Engineer: The target is an Mss4-like protein from the fungal order Sordariales, possibly just one domain of it. The site is a surface of strands and loops, and the binder is a nanobody.

Target sequence: MSAPYHGSCLCDGVRFTVSSGPMGITECYCGHCRKGSGGNSQIMAVFAGKDVTFESGQDRVATYTFTNTTSGKGKDKTFCKTCGAQLWTVPDAAKSSNLLLIRTSLLDEGLEMKPDNAIFTRTRPAWVPAIEGVENHEAAP

Starting nanobody: DVQLQASGGGSVQAGGSLRLSCVASQNLLNFYMMGWYRQVPGSQRERVALIILGYIFYAGSVEGRFTISRDNAKNSIYLQMNNLKPEDSAVYYCRAVGYNEYWGQGTQVTVSS

Backbone model:
Amino acid sequence: MSAPYHGSCLCDGVRFTVSSGPMGITECYCGHCRKGSGGNSQIMAVFAGKDVTFESGQDRVATYTFTNTTSGKGKDKTFCKTCGAQLWTVPDAAKSSNLLLIRTSLLDEGLEMKPDNAIFTRTRPAWVPAIEGVENHEAAP
Amino acid sequence: DVQLQASGGGSVQAGGSLRLSCVASQNLLNFYMMGWYRQVPGSQRERVALIILGYIFYAGSVEGRFTISRDNAKNSIYLQMNNLKPEDSAVYYCRAVGYNEYWGQGTQVTVSS
């Protein structure tokens, strides 16, 4: 709970800070998050976007937008053009909002960031246990 | 500081409909999670319908019958409940989570057979 938070991509060419704490920490098991992270899920800390400041490398980021969403609007994934590390996501419902979903793996403080909720858990692999104390939200069958 | 005011409960016959409303005292865009839970006396609150990061999740027992929606201009979220069953009887609470967690006071829904 101690701001500021410090983030960087794999090559250290992009560096940023977050001046406030996260609102919550969400683990997502949807197919887009599994493919995007290259793991079983993607763990994202929910920050106010206004509190994120680039320290270096802002010109090295790019955005990939995919529109295969329920609303038909795009979901933006921001990544380092040099090393490919995904930094954060802006969900389509939040394009008019102030939220950034920053991958906890890119934060120096991320090892301490246990998820408080999990979404799309119907596609959690059967061999992956649920994290104790986490609210789970699965899609309907 | 933040208040959630839930309303729209009442008594209805099985198969009927009700629409719940929850009005927030601040901008809904300040919350990453919002929606509805319900509680029968002696039980834990259970999730009914949530909007999380713009994604909608329903409890299996209500999917197809209930619809959650929001109106950002009115700082309100809604739960349209159709084809109500006696097992839907409960106190319904709205919830909103941003930097803090807020709960409404609840509104009673009673479905008689």

Analyst: All structures and shifts in binding here come from computation, not measurement. Residues are numbered sequentially along each chain, without an antibody scheme.

Engineer: What does leucine in place of Tyr55 do, in the binder's CDR2?

Analyst: Predicted affinity falls. The tyrosine hydrogen-bonds to target Lys75 and rests against Phe120. Leucine has neither ring nor hydroxyl, which may matter, but the mutant cannot be placed reliably, so its contacts are unknown.

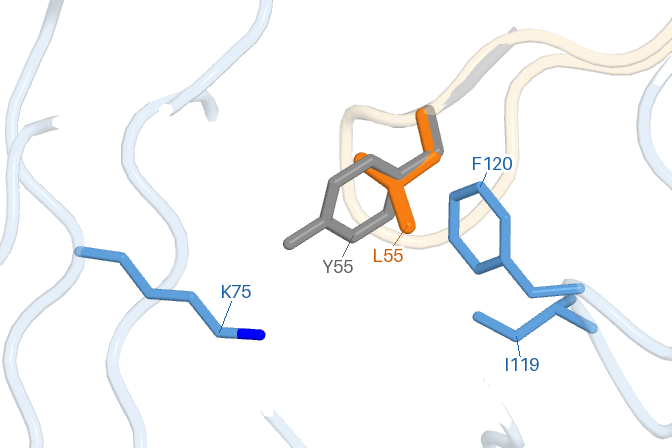
Leucine (orange) in place of binder Tyr55 (gray), overlaid on the earlier pose, with target Lys75, Ile119 and Phe120 in blue. The close-ups each come from a single predicted structure, whose polar contacts are dashed; the discussion ignores those that don't recur across predictions.

Engineer: And methionine in place of Phe57, in the same loop?

Analyst: Predicted affinity is about the same, so the starting design remains the current lead. Methionine covers target Ile119, Phe120 and His137, as the ring does, and adds Ala139, while other contacts come and go. A long nonpolar chain seems an adequate substitute.

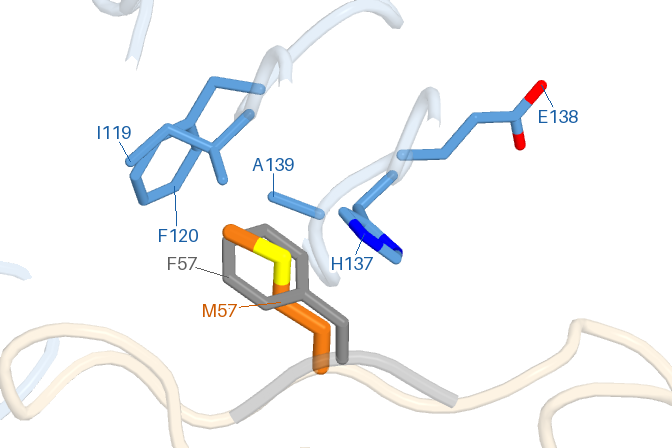
Methionine in place of binder Phe57, with target Ile119, Phe120, His137 and Ala139.

Engineer: What about tyrosine in place of Leu29 in CDR1, with phenylalanine in place of Leu53 in CDR2?

Analyst: The mutant is predicted to bind about equally well, and neither mutation is kept. Tyrosine touches target Ser96 as well as Ser97. Phenylalanine retains target Thr26, Val46 and Leu101 and adds Pro91, but binder Tyr32 loses its hydrogen bond to target Asp116. The rings appear to fit without net benefit.

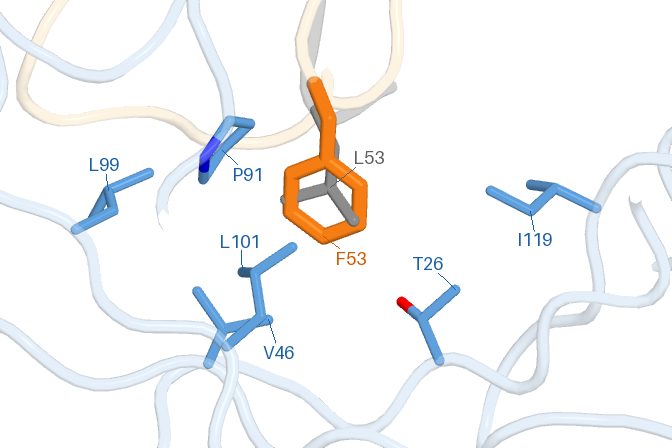
Phenylalanine in place of binder Leu53, with target Thr26, Val46, Pro91 and Leu101.

Engineer: How does glutamine in place of Gly98 fare, in CDR3?

Analyst: It outperforms in silico and becomes the current lead. Glycine hardly reaches target Met23, whereas glutamine has a side chain to lay against it. Binder Tyr32 also gains hydrogen bonds to target Thr26 and Asn117. These gains plausibly outweigh the losses, which include binder Arg95's salt bridge to target Glu135.

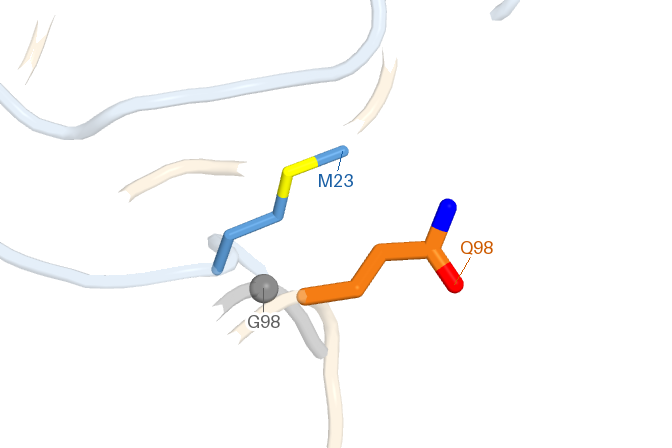
Glutamine in place of binder Gly98, with target Met23.

Engineer: What happens with histidine in place of Tyr55?

Analyst: It is predicted to bind far worse. In the current lead, tyrosine bonds to target Lys75 and lies against Ile119 and Phe120. Histidine's smaller, more polar ring may not span that surface, though the mutant's pose is too uncertain to say.

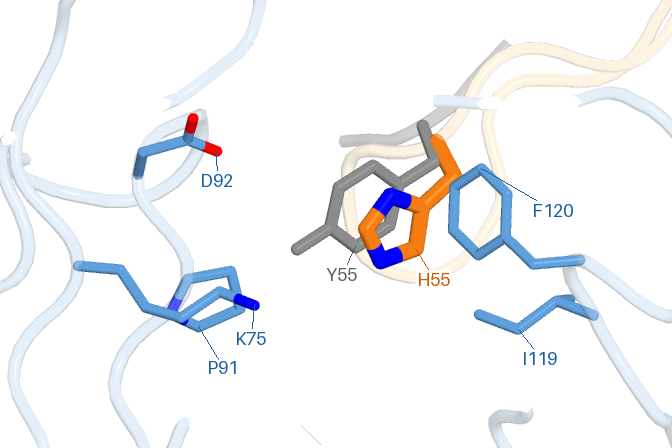
Histidine in place of binder Tyr55, overlaid on the earlier pose, with target Lys75, Ile119 and Phe120.

Engineer: Take leucine in place of Met33 in CDR1, plus lysine in place of Leu50 in CDR2.

Analyst: Predicted affinity rises, and both join the current lead. Position 33 only grazes target Asn117 either way. Leu50 scarcely meets target His137, but lysine presses against it, hydrogen-bonds to Asn117 and forms a salt bridge with Glu135. A positive charge seems to suit this polar patch, although the paired mutations cannot be credited separately.

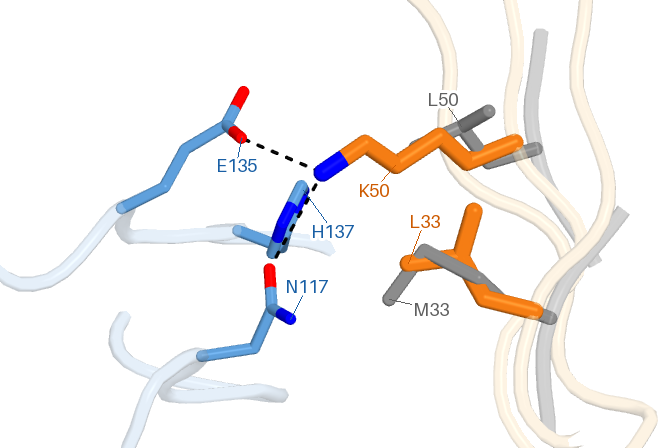
Lysine in place of binder Leu50 and leucine in place of Met33, with target Asn117, Glu135 and His137.

Engineer: And isoleucine in place of Leu53, with leucine in place of Phe57?

Analyst: That mutant underperforms in silico. Isoleucine keeps target Val46 and Leu101 and adds Thr26. Leucine at 57 holds only target His137, giving up Ile119, Phe120 and Ala139. The reduced nonpolar coverage is a likely cause, but either mutation could contribute.

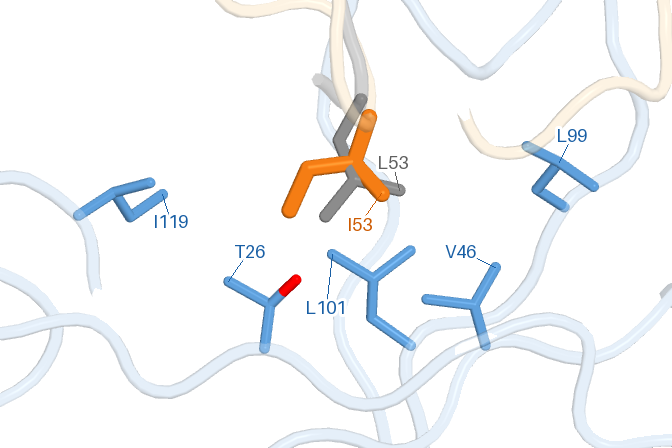
Isoleucine in place of binder Leu53, with target Thr26, Val46 and Leu101.

Engineer: What about leucine in place of Lys50 and glycine in place of Gln98?

Analyst: Predicted affinity is lower. Restoring these starting residues removes lysine's bonds to target Asn117 and Glu135 and most of position 98's contact with target Met23. Binder Tyr32 also loses hydrogen bonds. Binder Leu33 is still present, so it apparently cannot sustain the gains alone.

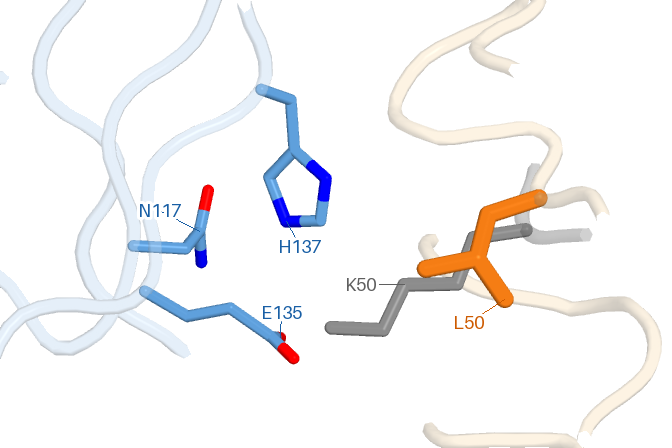
Leucine in place of binder Lys50, with target Asn117, Glu135 and His137.

Engineer: And aspartate in place of Tyr55, together with glycine in place of Gln98?

Analyst: By the model, this mutant is far less likely to bind. In the current lead, Tyr55 rests on target Pro91, Ala93 and Phe120 and hydrogen-bonds to Asp92. Aspartate keeps only Phe120 and forms a salt bridge with target Lys75, while glycine nearly lets go of Met23. The new charge pair seems unable to repay the combined losses.

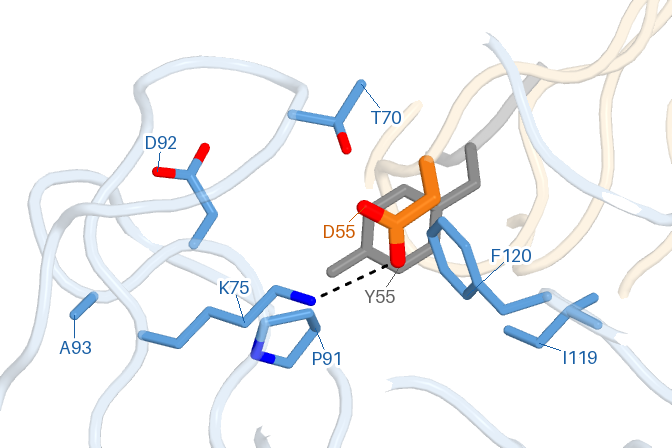
Aspartate in place of binder Tyr55, with target Lys75, Pro91, Asp92, Ala93 and Phe120.

Engineer: What does arginine in place of Val97 do, in CDR3?

Analyst: It is predicted to bind better and becomes the current lead. Valine merely brushes target Met23, while the longer arginine hydrogen-bonds to its backbone. Binder Tyr32 also gains a bond to the backbone of target Ile25. Together these probably secure the binder along that strand.

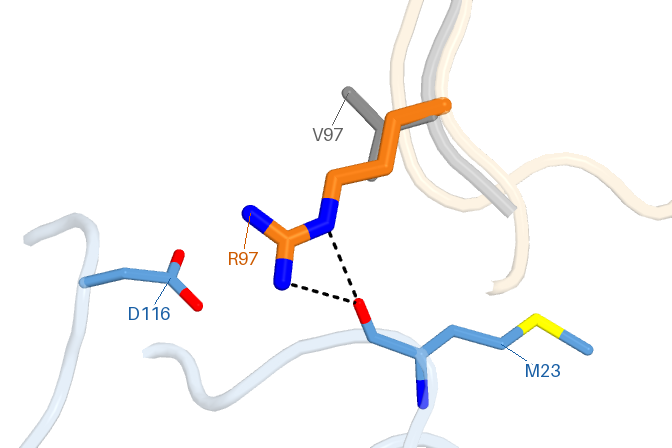
Arginine in place of binder Val97, with target Met23 and Asp116.

Engineer: How about valine in place of Tyr55?

Analyst: Predicted affinity falls sharply. Valine still touches target Phe120 but loses Pro91, Ala93 and the hydrogen bond to Asp92, and binder Phe57 slips off target Phe120. Being nonpolar seems insufficient here without tyrosine's reach and hydroxyl.

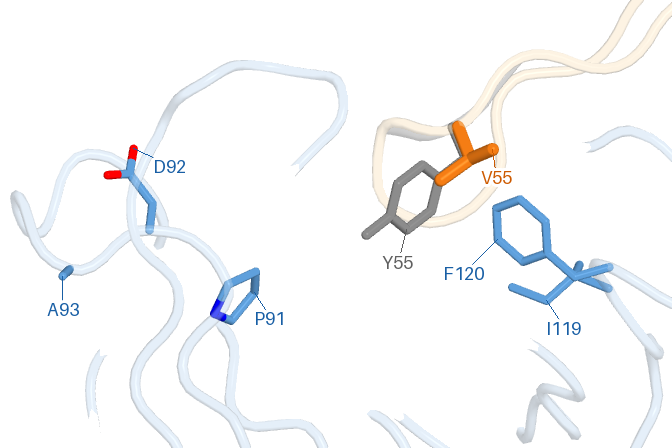
Valine in place of binder Tyr55, with target Pro91, Asp92, Ala93 and Phe120.

Engineer: And tyrosine in place of Lys50?

Analyst: It underperforms in silico by a wide margin. Tyrosine stays against target His137 and hydrogen-bonds to it, but gives up the bond to Asn117 and the salt bridge with Glu135. Binder Arg97 gains a salt bridge with target Asp116, to no avail. This single mutation suggests that lysine's flexible chain and charged tip matter.

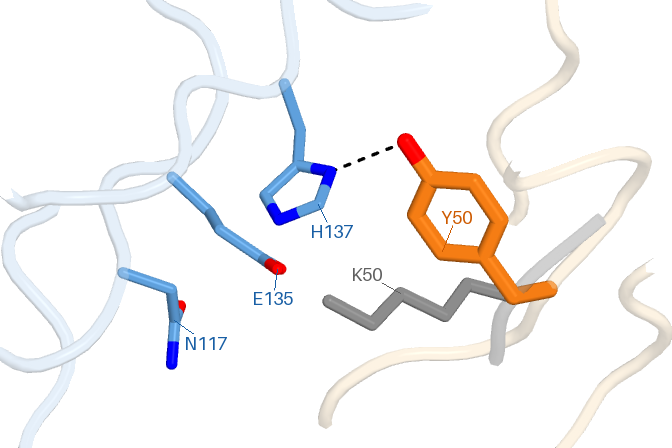
Tyrosine in place of binder Lys50, with target Asn117, Glu135 and His137.

Engineer: What comes of aspartate in place of Phe57?

Analyst: Predicted affinity is much lower. The ring covers target Ile119, Phe120, His137 and Ala139, whereas aspartate only skims His137, Glu138 and Ala139. It probably leaves nonpolar surface uncovered, and its charge may sit poorly beside target Glu138.

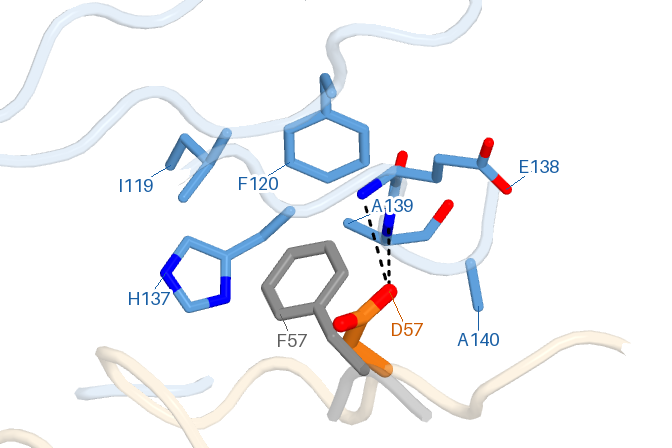
Aspartate in place of binder Phe57, with target Ile119, Phe120, His137, Glu138 and Ala139.

Engineer: What about glutamine in place of Asn30, in CDR1?

Analyst: The mutant is predicted to bind far worse. Asparagine hydrogen-bonds to the backbone of target Asn98, while glutamine loses that bond and just grazes Met23. Binder Tyr55 also parts from target Pro91, Asp92 and Ala93. One extra carbon may misplace the amide, though the local contacts do not explain the change at Tyr55.

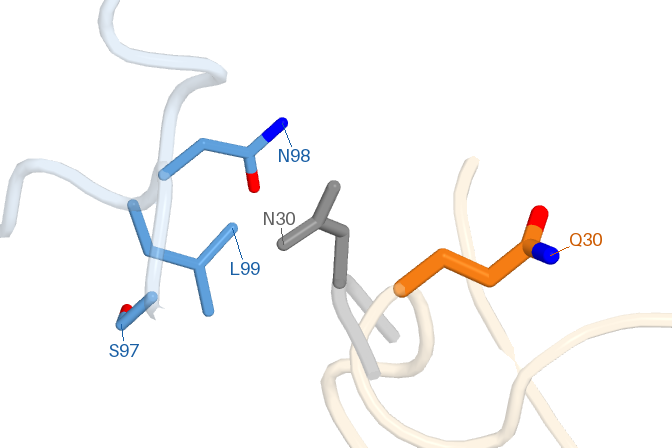
Glutamine in place of binder Asn30, with target Ser97, Asn98 and Leu99.

Engineer: Take leucine in place of Lys50, with aspartate in place of Tyr55.

Analyst: Predicted affinity falls steeply. Leucine cannot make lysine's bonds to target Asn117 and Glu135. Aspartate again pairs with target Lys75 but leaves the loop around Asp92. Both losses plausibly count, in unknown shares.

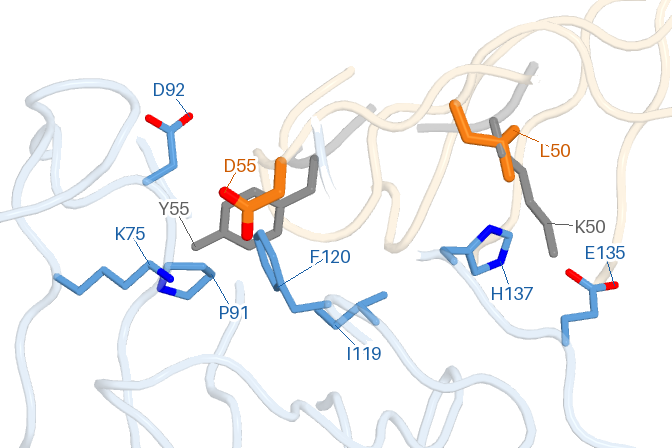
Aspartate in place of binder Tyr55 and leucine in place of Lys50, with target Lys75, Asp92, Phe120, Glu135 and His137.

Engineer: And tryptophan in place of Gln98?

Analyst: It is less likely to bind, by the model. Both side chains lie against target Met23, so the ring finds no new partner. Binder Tyr55 loses target Pro91 and Asp92, and CDR1 rearranges its hydrogen bonds to target Asn98. The added bulk may shift how the binder sits.

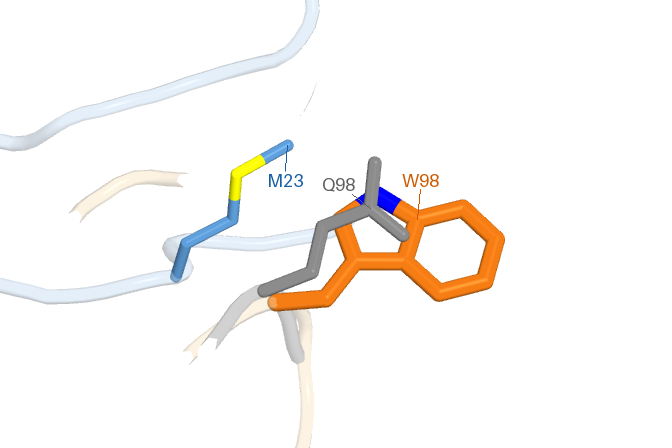
Tryptophan in place of binder Gln98, with target Met23.

Engineer: Which design is best overall?

Analyst: The one with leucine in place of Met33, lysine in place of Leu50, arginine in place of Val97 and glutamine in place of Gly98. Its predicted affinity is far higher than the starting design's, and its interface is modelled with confidence.

Final nanobody: DVQLQASGGGSVQAGGSLRLSCVASQNLLNFYLMGWYRQVPGSQRERVAKIILGYIFYAGSVEGRFTISRDNAKNSIYLQMNNLKPEDSAVYYCRARQYNEYWGQGTQVTVSS

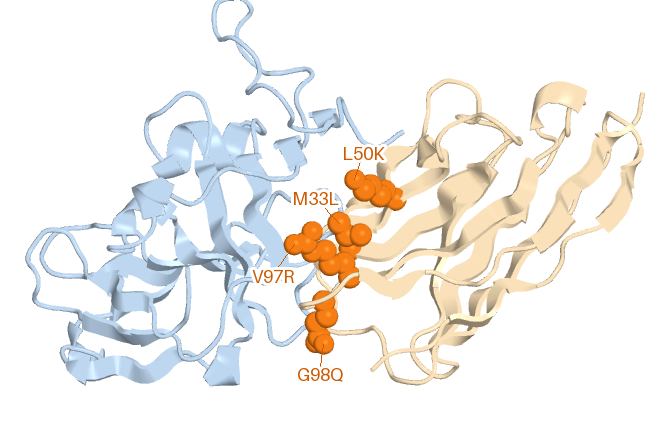
The whole final complex, with the target pale blue, the binder pale orange and side chains that differ from the start as orange spheres.

Engineer: So what does this target want from a binder?

Analyst: In CDR2, the predictions favor lysine at 50, facing target Asn117 and Glu135, and tyrosine at 55, spanning target Phe120 and the loop around Asp92. Position 57 suits phenylalanine or methionine over target Ile119 and Phe120. Leucine at 53 covers target Val46 and Leu101, with phenylalanine apparently tolerated.

In CDR1, they favor asparagine at 30 for its bond to the target backbone. Binder Tyr32 is richly hydrogen-bonded, though no mutant tests it, and the contribution of Leu33 is unresolved. In CDR3, they favor arginine at 97 and glutamine at 98, both engaging target Met23.

The predictions argue against smaller side chains at 55, uncharged ones at 50, aspartate at 57, a longer amide at 30 and tryptophan at 98. They also caution against trading broad packing for a lone salt bridge.